# Editing a minibinder against a GNAT family acetyltransferase

The target was a GNAT family acetyltransferase from the Terrabacteria group. The site combined an exposed strand near its N-terminus with neighbouring loops and helices, offering backbone hydrogen bonds, hydrophobic surface and several basic side chains.

Target sequence: MFLFFNHFDTIAGHPLTLKIIEKNPGDQQAIPFYYYNILLSGSDQPIGKISLRVGHNFHSYYNGNIGYEIDLAHRGHHYAAAACQMLFPLAKAHGMEYLDITCDEDNIASYKTLERLGVELLEICTPPQSYCYWNETIQPHRIYRLKLQ

Starting 90-residue minibinder: MRLIFRLRADKEDAEEVGLEALEENLEDYGLDGLLDEALEALEEYLEIAIEEGTAAFVEIDDDEDDDSFVSIFFTVTDDSVVIEFWINVA

Predicted starting complex, target first:
């Protein structure tokens, strides 16, 4: 049984606060994850969402450990990178030594987000049919890795 | 250039240790312009992290230089706080 931490349910900060939406234990293929609203500190209105998948398996390599979305009106302020960084202590508390971040090849994540995080491109590849989210229109993925230690 | 370093201090000493380290490193790397804001945020969010028993995060960006910023991570443990600094200089 995977044990979620409760003392990260709210991650206070400036300019952002993360507030928990869901803790999901996953299943045989999907590893456990935390799912957060991203808020400007002092505001109740979410400006985006971010997830942390804890652990590594065959599927998480292609899926990534971090997924995020910043609402269009709030882009251009480095909030995606800040939100990712806010999850580093949680990932470290679970003993993670690195985070994988993926995107489709033709839907490149913001260069400034990747640069600010200091990620390394591992490869560009099409996930194999055994990948749990494979489909006939699946695009090649760019797989980036960020070392936490 | 990016400088990353960590401090561990008792909760009673964490503010003094953190403020001293921040001041020294921002002056050494020419980020004096961010200093007042960074010091104020450190004081505020360190207190929040300790009182709530939770993690906290601060980022202070240079409005005119996209590559200069300070990020501060607070993680509370038993009787201590870990403060991690990321200082990026264009």
């Amino acid at each position: 049984m995977f044990l979620f931490f409760n003392h990260f349910d709210t991650i206070a900060g400036h300019p952002l606060t993360l507030k928990i939406i869901e803790k999901n234990p996953g299943d045989q293929q999907a590893i456990p994850f935390y799912y957060y609203n991203i808020l400007l500190s002092g505001s109740d209105q979410p400006i985006g969402k971010i997830s942390l998948r804890v652990g590594h398996n065959f599927h998480s390599y292609y899926n990534g450990n971090i997924g995020y979305e910043i609402d269009l009106a709030h882009r251009g302020h480095h909030y995606a990178a800040a939100a990712c960084q806010m999850l580093f202590p949680l990932a470290k508390a679970h003993g993670m030594e690195y985070l994988d971040i993926t995107c489709d090849e033709d839907n490149i994540a913001s260069y400034k987000t990747l640069e600010r995080l200091g990620v390394e491109l591992l490869e560009i590849c099409t996930p194999p049919q055994s990948y749990c989210y494979w489909n006939e229109t699946i695009q090649p993925h760019r797989i980036y890795r960020l070392k936490l230690q | 250039m990016r400088l990353i370093f960590r401090l561990r201090a008792d909760k009673e000493d964490a503010e003094e240790v953190g403020l001293e380290a921040l001041e020294e490193n921002l002056e050494d790397y020419g980020l004096d312009g961010l200093l007042d804001e960074a010091l104020e945020a450190l004081e505020e969010y360190l207190e929040i992290a300790i009182e709530e028993g939770t993690a906290a995060f601060v980022e202070i960006d240079d409005d005119e230089d996209d590559d200069s910023f300070v990020s501060i991570f607070f993680t509370v443990t038993d009787d201590s706080v870990v403060i991690e600094f990321w200082i990026n200089v264009a």

Nobody measured binding here, so every structure and outcome is a computed prediction. A script chose each candidate's edits and applied them to the template, meaning the best design so far.

In the starting model, binder F57 and E59 on strand 2 paired with the target backbone at A12 and H14, while binder Y45 on helix 2 covered the same stretch. Binder D61 and F69 met target R116, and binder F73 and W86 lay against the target helix carrying F88.

## 1. R2->S and E59->Y

With R2->S and E59->Y, the binder's predicted hold on the target was about unchanged. On strand 1, serine lost the arginine's hydrogen bond to the backbone of target R116. On strand 2, tyrosine kept the backbone pairing, exchanged a salt bridge with target R116 for a hydrogen bond, and rested against target P15, H78 and A82. Gains and losses may have cancelled, and the starting design remained the template.

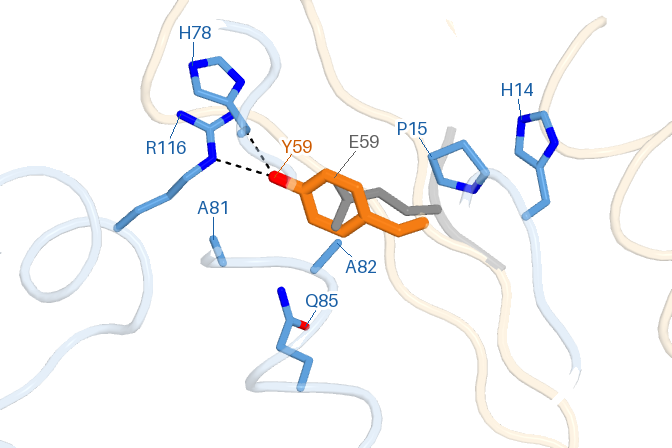
E59->Y is shown near target H14, P15, H78, A82 and R116, with the old side chain gray, the new one orange and target residues blue. The close-ups each come from a single predicted structure, whose polar contacts are dashed; some don't hold up in repeat predictions, and the text doesn't count them.

## 2. T54->W

T54->W was a predicted loss for binding. This loop threonine had hydrogen-bonded to the backbone of target H7 and T10. Tryptophan instead lay against target H7, I11 and A12, while binder A55 and A56 lost their packing. The bulky ring probably kept its neighbours from settling, and it was dropped.

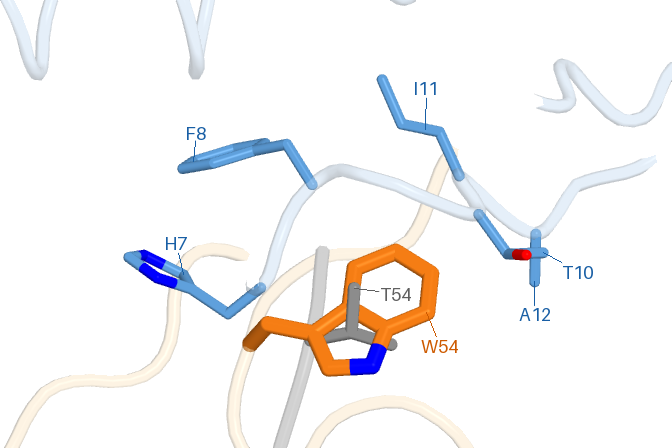
T54->W is shown beside target H7, T10, I11 and A12.

## 3. A55->P

Relative to the template, A55->P made the modelled interaction stronger. Alanine in this loop had reached only target F8, whereas proline nestled against target H7, F8 and I11. Binder S71 also gained a hydrogen bond to target Q85, though binder T54 lost its bond to target H7. Proline plausibly stiffened the loop while adding compact nonpolar surface. This candidate became the template.

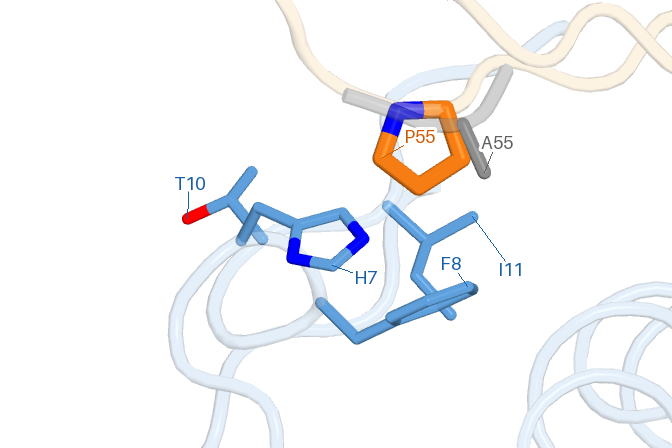
A55->P is shown beside target H7, F8 and I11.

## 4. E59->L and T77->E

The thing to know about E59->L with T77->E is that the pair strengthened the predicted interaction. Leucine kept the backbone bond to target H14 but gave up the glutamate's hydrogen bond to target Q85 and salt bridge with target R116. Binder position 77, on strand 3, had no lasting contact before or after. The contacts don't explain the gain, and neither edit can be credited alone. Both were carried forward.

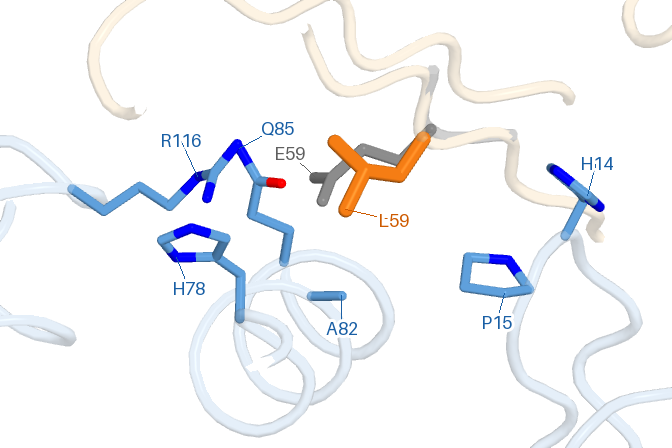
E59->L is shown among target H14, P15, Q85 and R116.

## 5. F69->K

For the F69->K variant, predicted binding deteriorated sharply. The phenylalanine on strand 3 had leaned on target R116, which lysine hardly reached, and binder D61 lost its salt bridge to that arginine. Replacing an aromatic partner with a like charge probably unsettled this corner of the interface. The template kept F69.

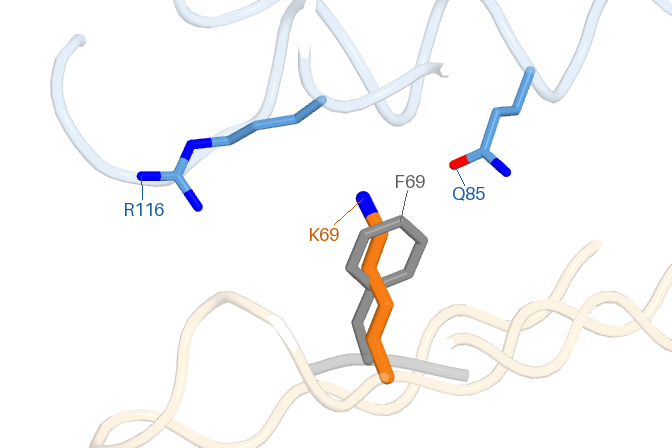
F69->K is shown with target Q85 and R116.

## 6. D61->K

With D61->K, the binder's modelled hold loosened. The aspartate on strand 2 had formed a salt bridge with target R116, while lysine merely brushed target H77 and H78. The charge reversal apparently removed a useful pairing and offered little in return, so it was not kept.

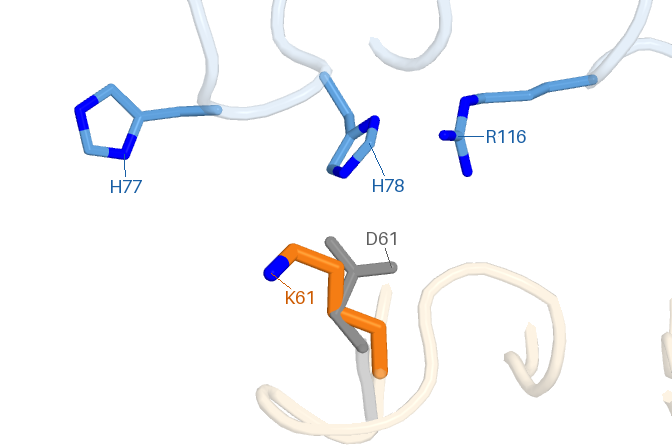
D61->K is shown with target H77, H78 and R116.

## 7. T54->E and D61->G

T54->E with D61->G was a computed loss for binding. Glutamate in the loop packed against target H7, which threonine had only grazed, but glycine gave up the salt bridge with target R116. That missing bridge would fit the previous result, although this candidate did not separate the two edits. Neither was retained.

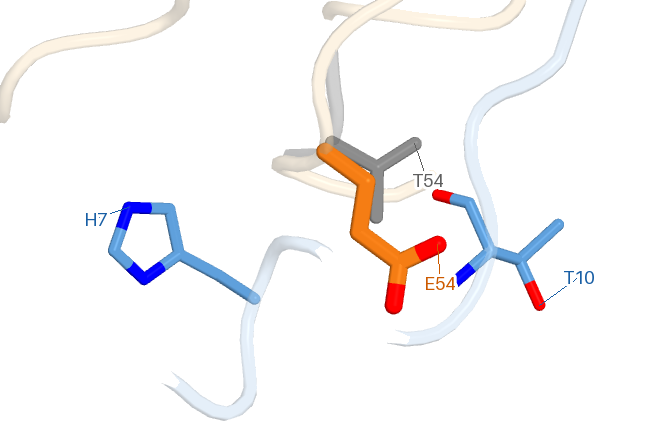
T54->E is shown next to target H7 and T10.

## 8. A56->S and I60->T

Relative to the template, A56->S with I60->T made the predicted interaction much weaker. Serine largely lost the alanine's packing against target A12, and threonine lost the isoleucine's faint contact with target H14. Binder P55 also came off target I11, and binder F57 off target A82. Making strand 2 more polar may have disturbed how it sat, though either edit could have been responsible. Both were discarded.

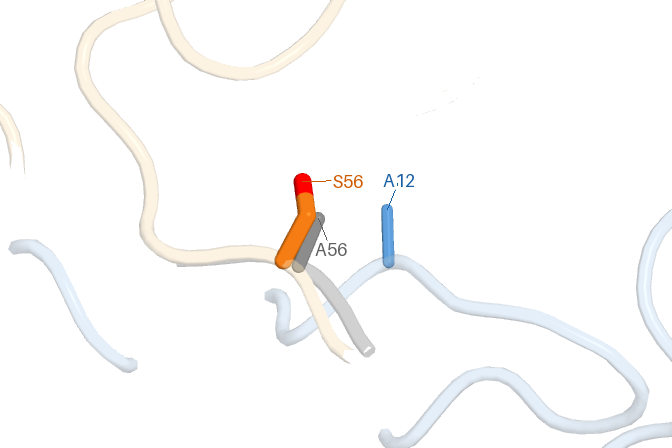
A56->S is shown next to target A12.

## 9. Y45->R

The thing to know about Y45->R is that it greatly weakened the modelled interaction. From helix 2, tyrosine had covered target A12, G13 and H14 and hydrogen-bonded to the G13 backbone. Arginine kept that bond but covered only G13, and binder F57 and F73 each lost some packing. The broad ring therefore seemed to supply something the hydrogen bond alone could not. Y45 stayed.

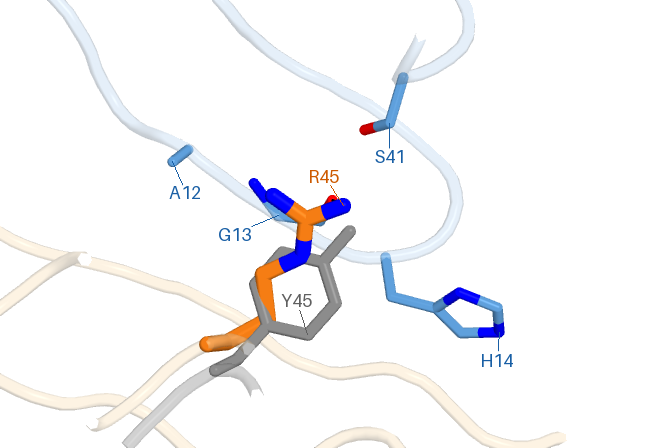
Y45->R is shown alongside target A12, G13 and H14.

## 10. F69->Y and F73->N

For the variant with F69->Y and F73->N, both on strand 3, predicted binding improved. Tyrosine preserved the ring contact with target R116 and added a hydrogen bond to its backbone. Asparagine gave up the phenylalanine's packing against target Q85 and F88, stayed against P89, and hydrogen-bonded to the Q85 backbone.

Binder L59 also reached target P15, and binder W86 reached target L117. The new bonds to the target backbone may have positioned the sheet more precisely, but neither edit was tested alone. Both entered the template.

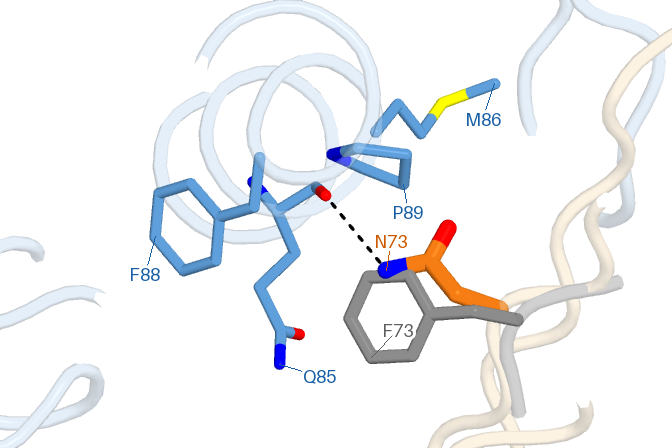
F73->N is shown with target Q85, F88 and P89.

## 11. F57->L and N73->T

With F57->L and N73->T, the binder's predicted hold loosened greatly. Leucine maintained strand 2's backbone pairing and its contacts with target Q85 and M86, but no longer reached A82. Threonine lost the hydrogen bond to target Q85 and scarcely met P89. Strand pairing was apparently not enough without well-fitting side chains, though the share of each edit was unclear. Neither was kept.

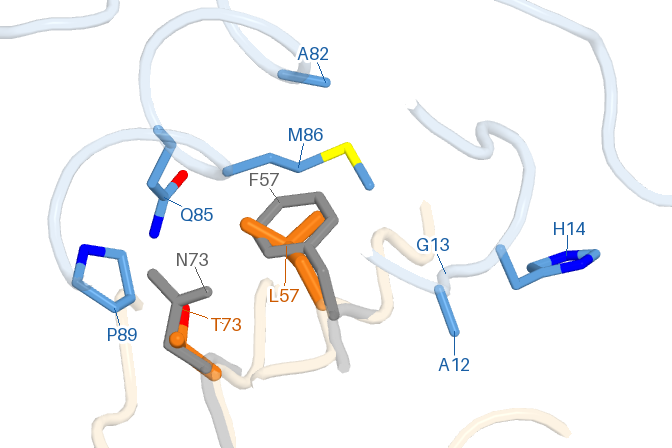
F57->L and N73->T are shown with target A12, H14, A82, Q85, M86 and P89.

## 12. G53->D and D61->E

G53->D with D61->E was roughly binding-neutral in the prediction. Binder loop position 53 only skimmed target H7 with either residue. Glutamate at 61 preserved the salt bridge with target R116 and added a hydrogen bond to target H78, suggesting that charge mattered more than length there. The template did not change.

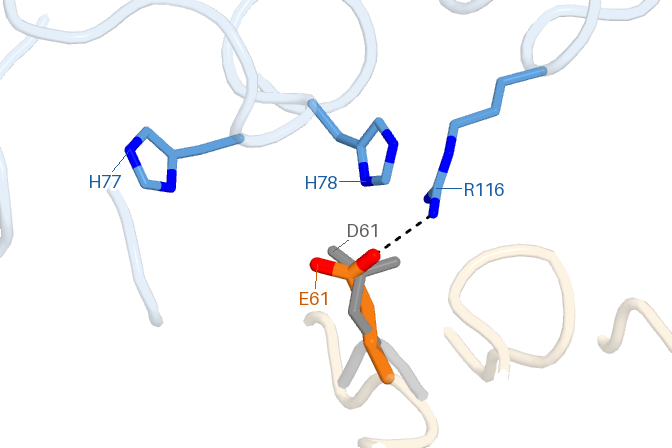
D61->E is shown near target H77, H78 and R116.

## 13. I60->V and N73->H

Relative to the template, I60->V with N73->H made the computed interaction weaker. Valine lost a marginal contact with target H14. Histidine kept the backbone bond to target Q85 and the contact with P89, and added packing against Q85, while binder L59 came off target P15. These mixed changes don't clearly explain the loss. Both edits were dropped.

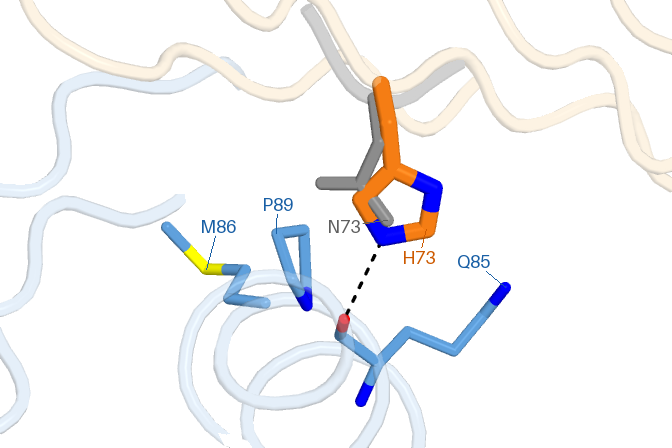
N73->H is shown with target Q85, M86 and P89.

## 14. R2->K and R6->L

The thing to know about R2->K with R6->L is that the pair left the predicted interaction essentially alone. On strand 1, lysine kept the hydrogen bond to the backbone of target R116 but lost the one to L117. Leucine removed a positive charge close to target K92, yet any relief from repulsion brought no net benefit. The template kept both arginines.

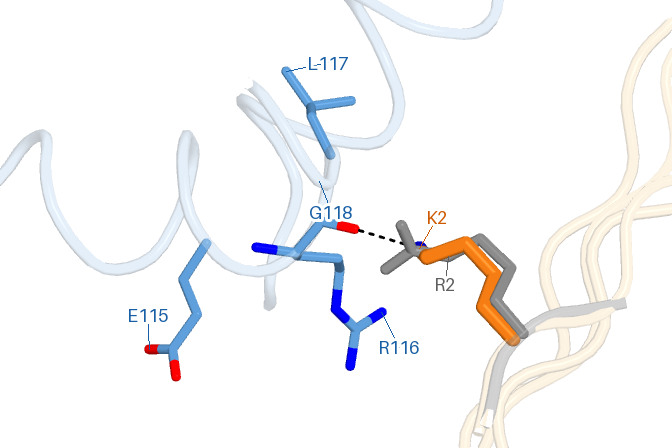
R2->K is shown beside target R116 and L117.

## 15. L59->K

For the L59->K variant, predicted binding persisted about unchanged. Lysine retained the backbone bond to target H14, traded packing against target P15 for A82, and hydrogen-bonded to target Q85. Its charge sat close to target R116, which may have offset the new contacts. L59 stayed in the template.

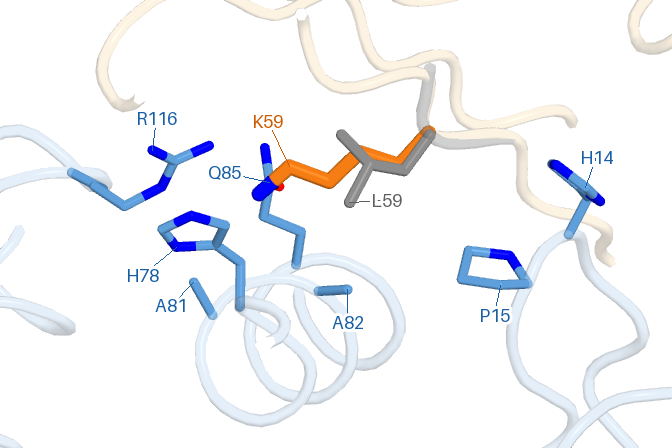
L59->K is shown among target H14, P15, A82, Q85 and R116.

## 16. M1->V

With M1->V, the binder's modelled hold was essentially unchanged. Neither residue at the start of strand 1 made a persistent contact with the target, which probably explained the indifference. The edit was not adopted.

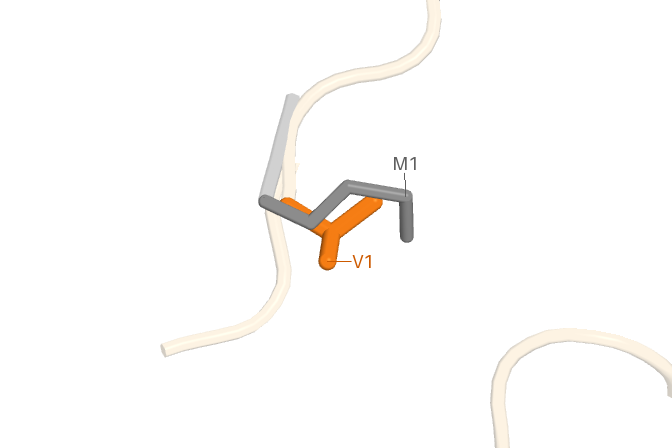
M1->V is shown with no target residue close enough to draw.

## 17. T54->V and D61->E

T54->V with D61->E was predicted to be about binding-neutral. Valine, like threonine, only brushed the target around H7 and T10. Glutamate again kept the salt bridge with target R116 and added a hydrogen bond to target H78, consistent with either acid serving here. The template stayed as it was.

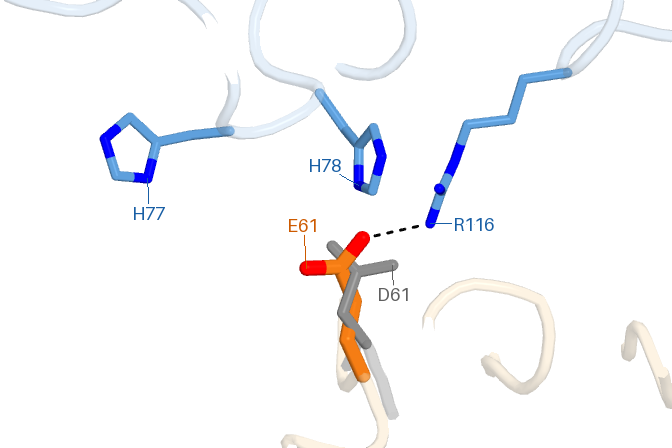
D61->E is shown beside target H77, H78 and R116.

## 18. T54->V

Relative to the template, T54->V alone made the predicted interaction neither clearly stronger nor weaker. Its own contacts remained faint. Binder P55 gained a backbone hydrogen bond with target A12 and binder A56 packed against that residue, but P55 came off target H7 and binder Y45 off target A12. This looked like an even trade, and the edit was not kept.

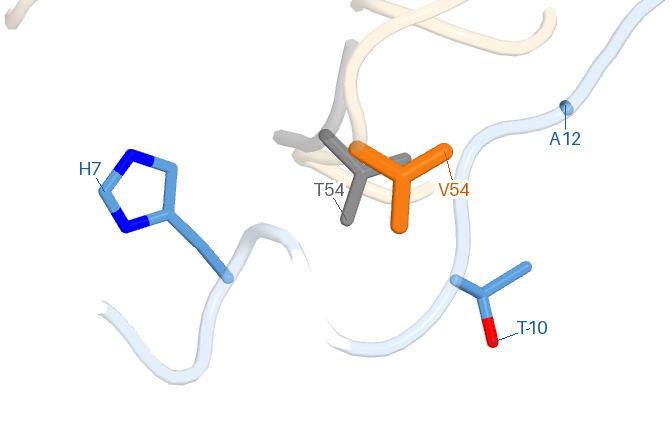
T54->V is shown near target H7, T10 and A12.

## The best design and what the target wants

Candidate 10 was the best overall, with far better predicted binding than the start and a confidently modelled interface. It carried A55->P, E59->L, F69->Y, F73->N and T77->E.

Final sequence: MRLIFRLRADKEDAEEVGLEALEENLEDYGLDGLLDEALEALEEYLEIAIEEGTPAFVLIDDDEDDDSYVSINFTVEDDSVVIEFWINVA

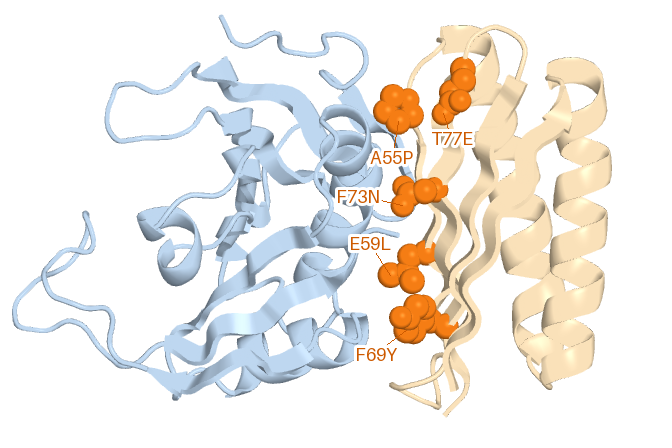
The final complex is shown with the target pale blue, the binder pale orange and the side chains that differ from the start as orange spheres.

The predictions favored a binder strand paired with target A12 and H14 through positions 57 and 59, supported by aromatic rings at binder positions 45 and 57 and a proline at 55. Around target R116, they favored an aromatic ring at binder position 69 and an acid at 61. Tyrosine at 69 together with asparagine at 73, each bonding to the target backbone, did better than two phenylalanines. Binder position 59 accepted quite different side chains, and positions 1, 2, 6 and 53 appeared tolerant of the edits tried.

The predictions argued against a positive charge at binder positions 45, 61 or 69, and against tryptophan at 54. They also favored keeping binder A56, F57, I60 and N73, with less certainty about each because those residues were only replaced in paired edits.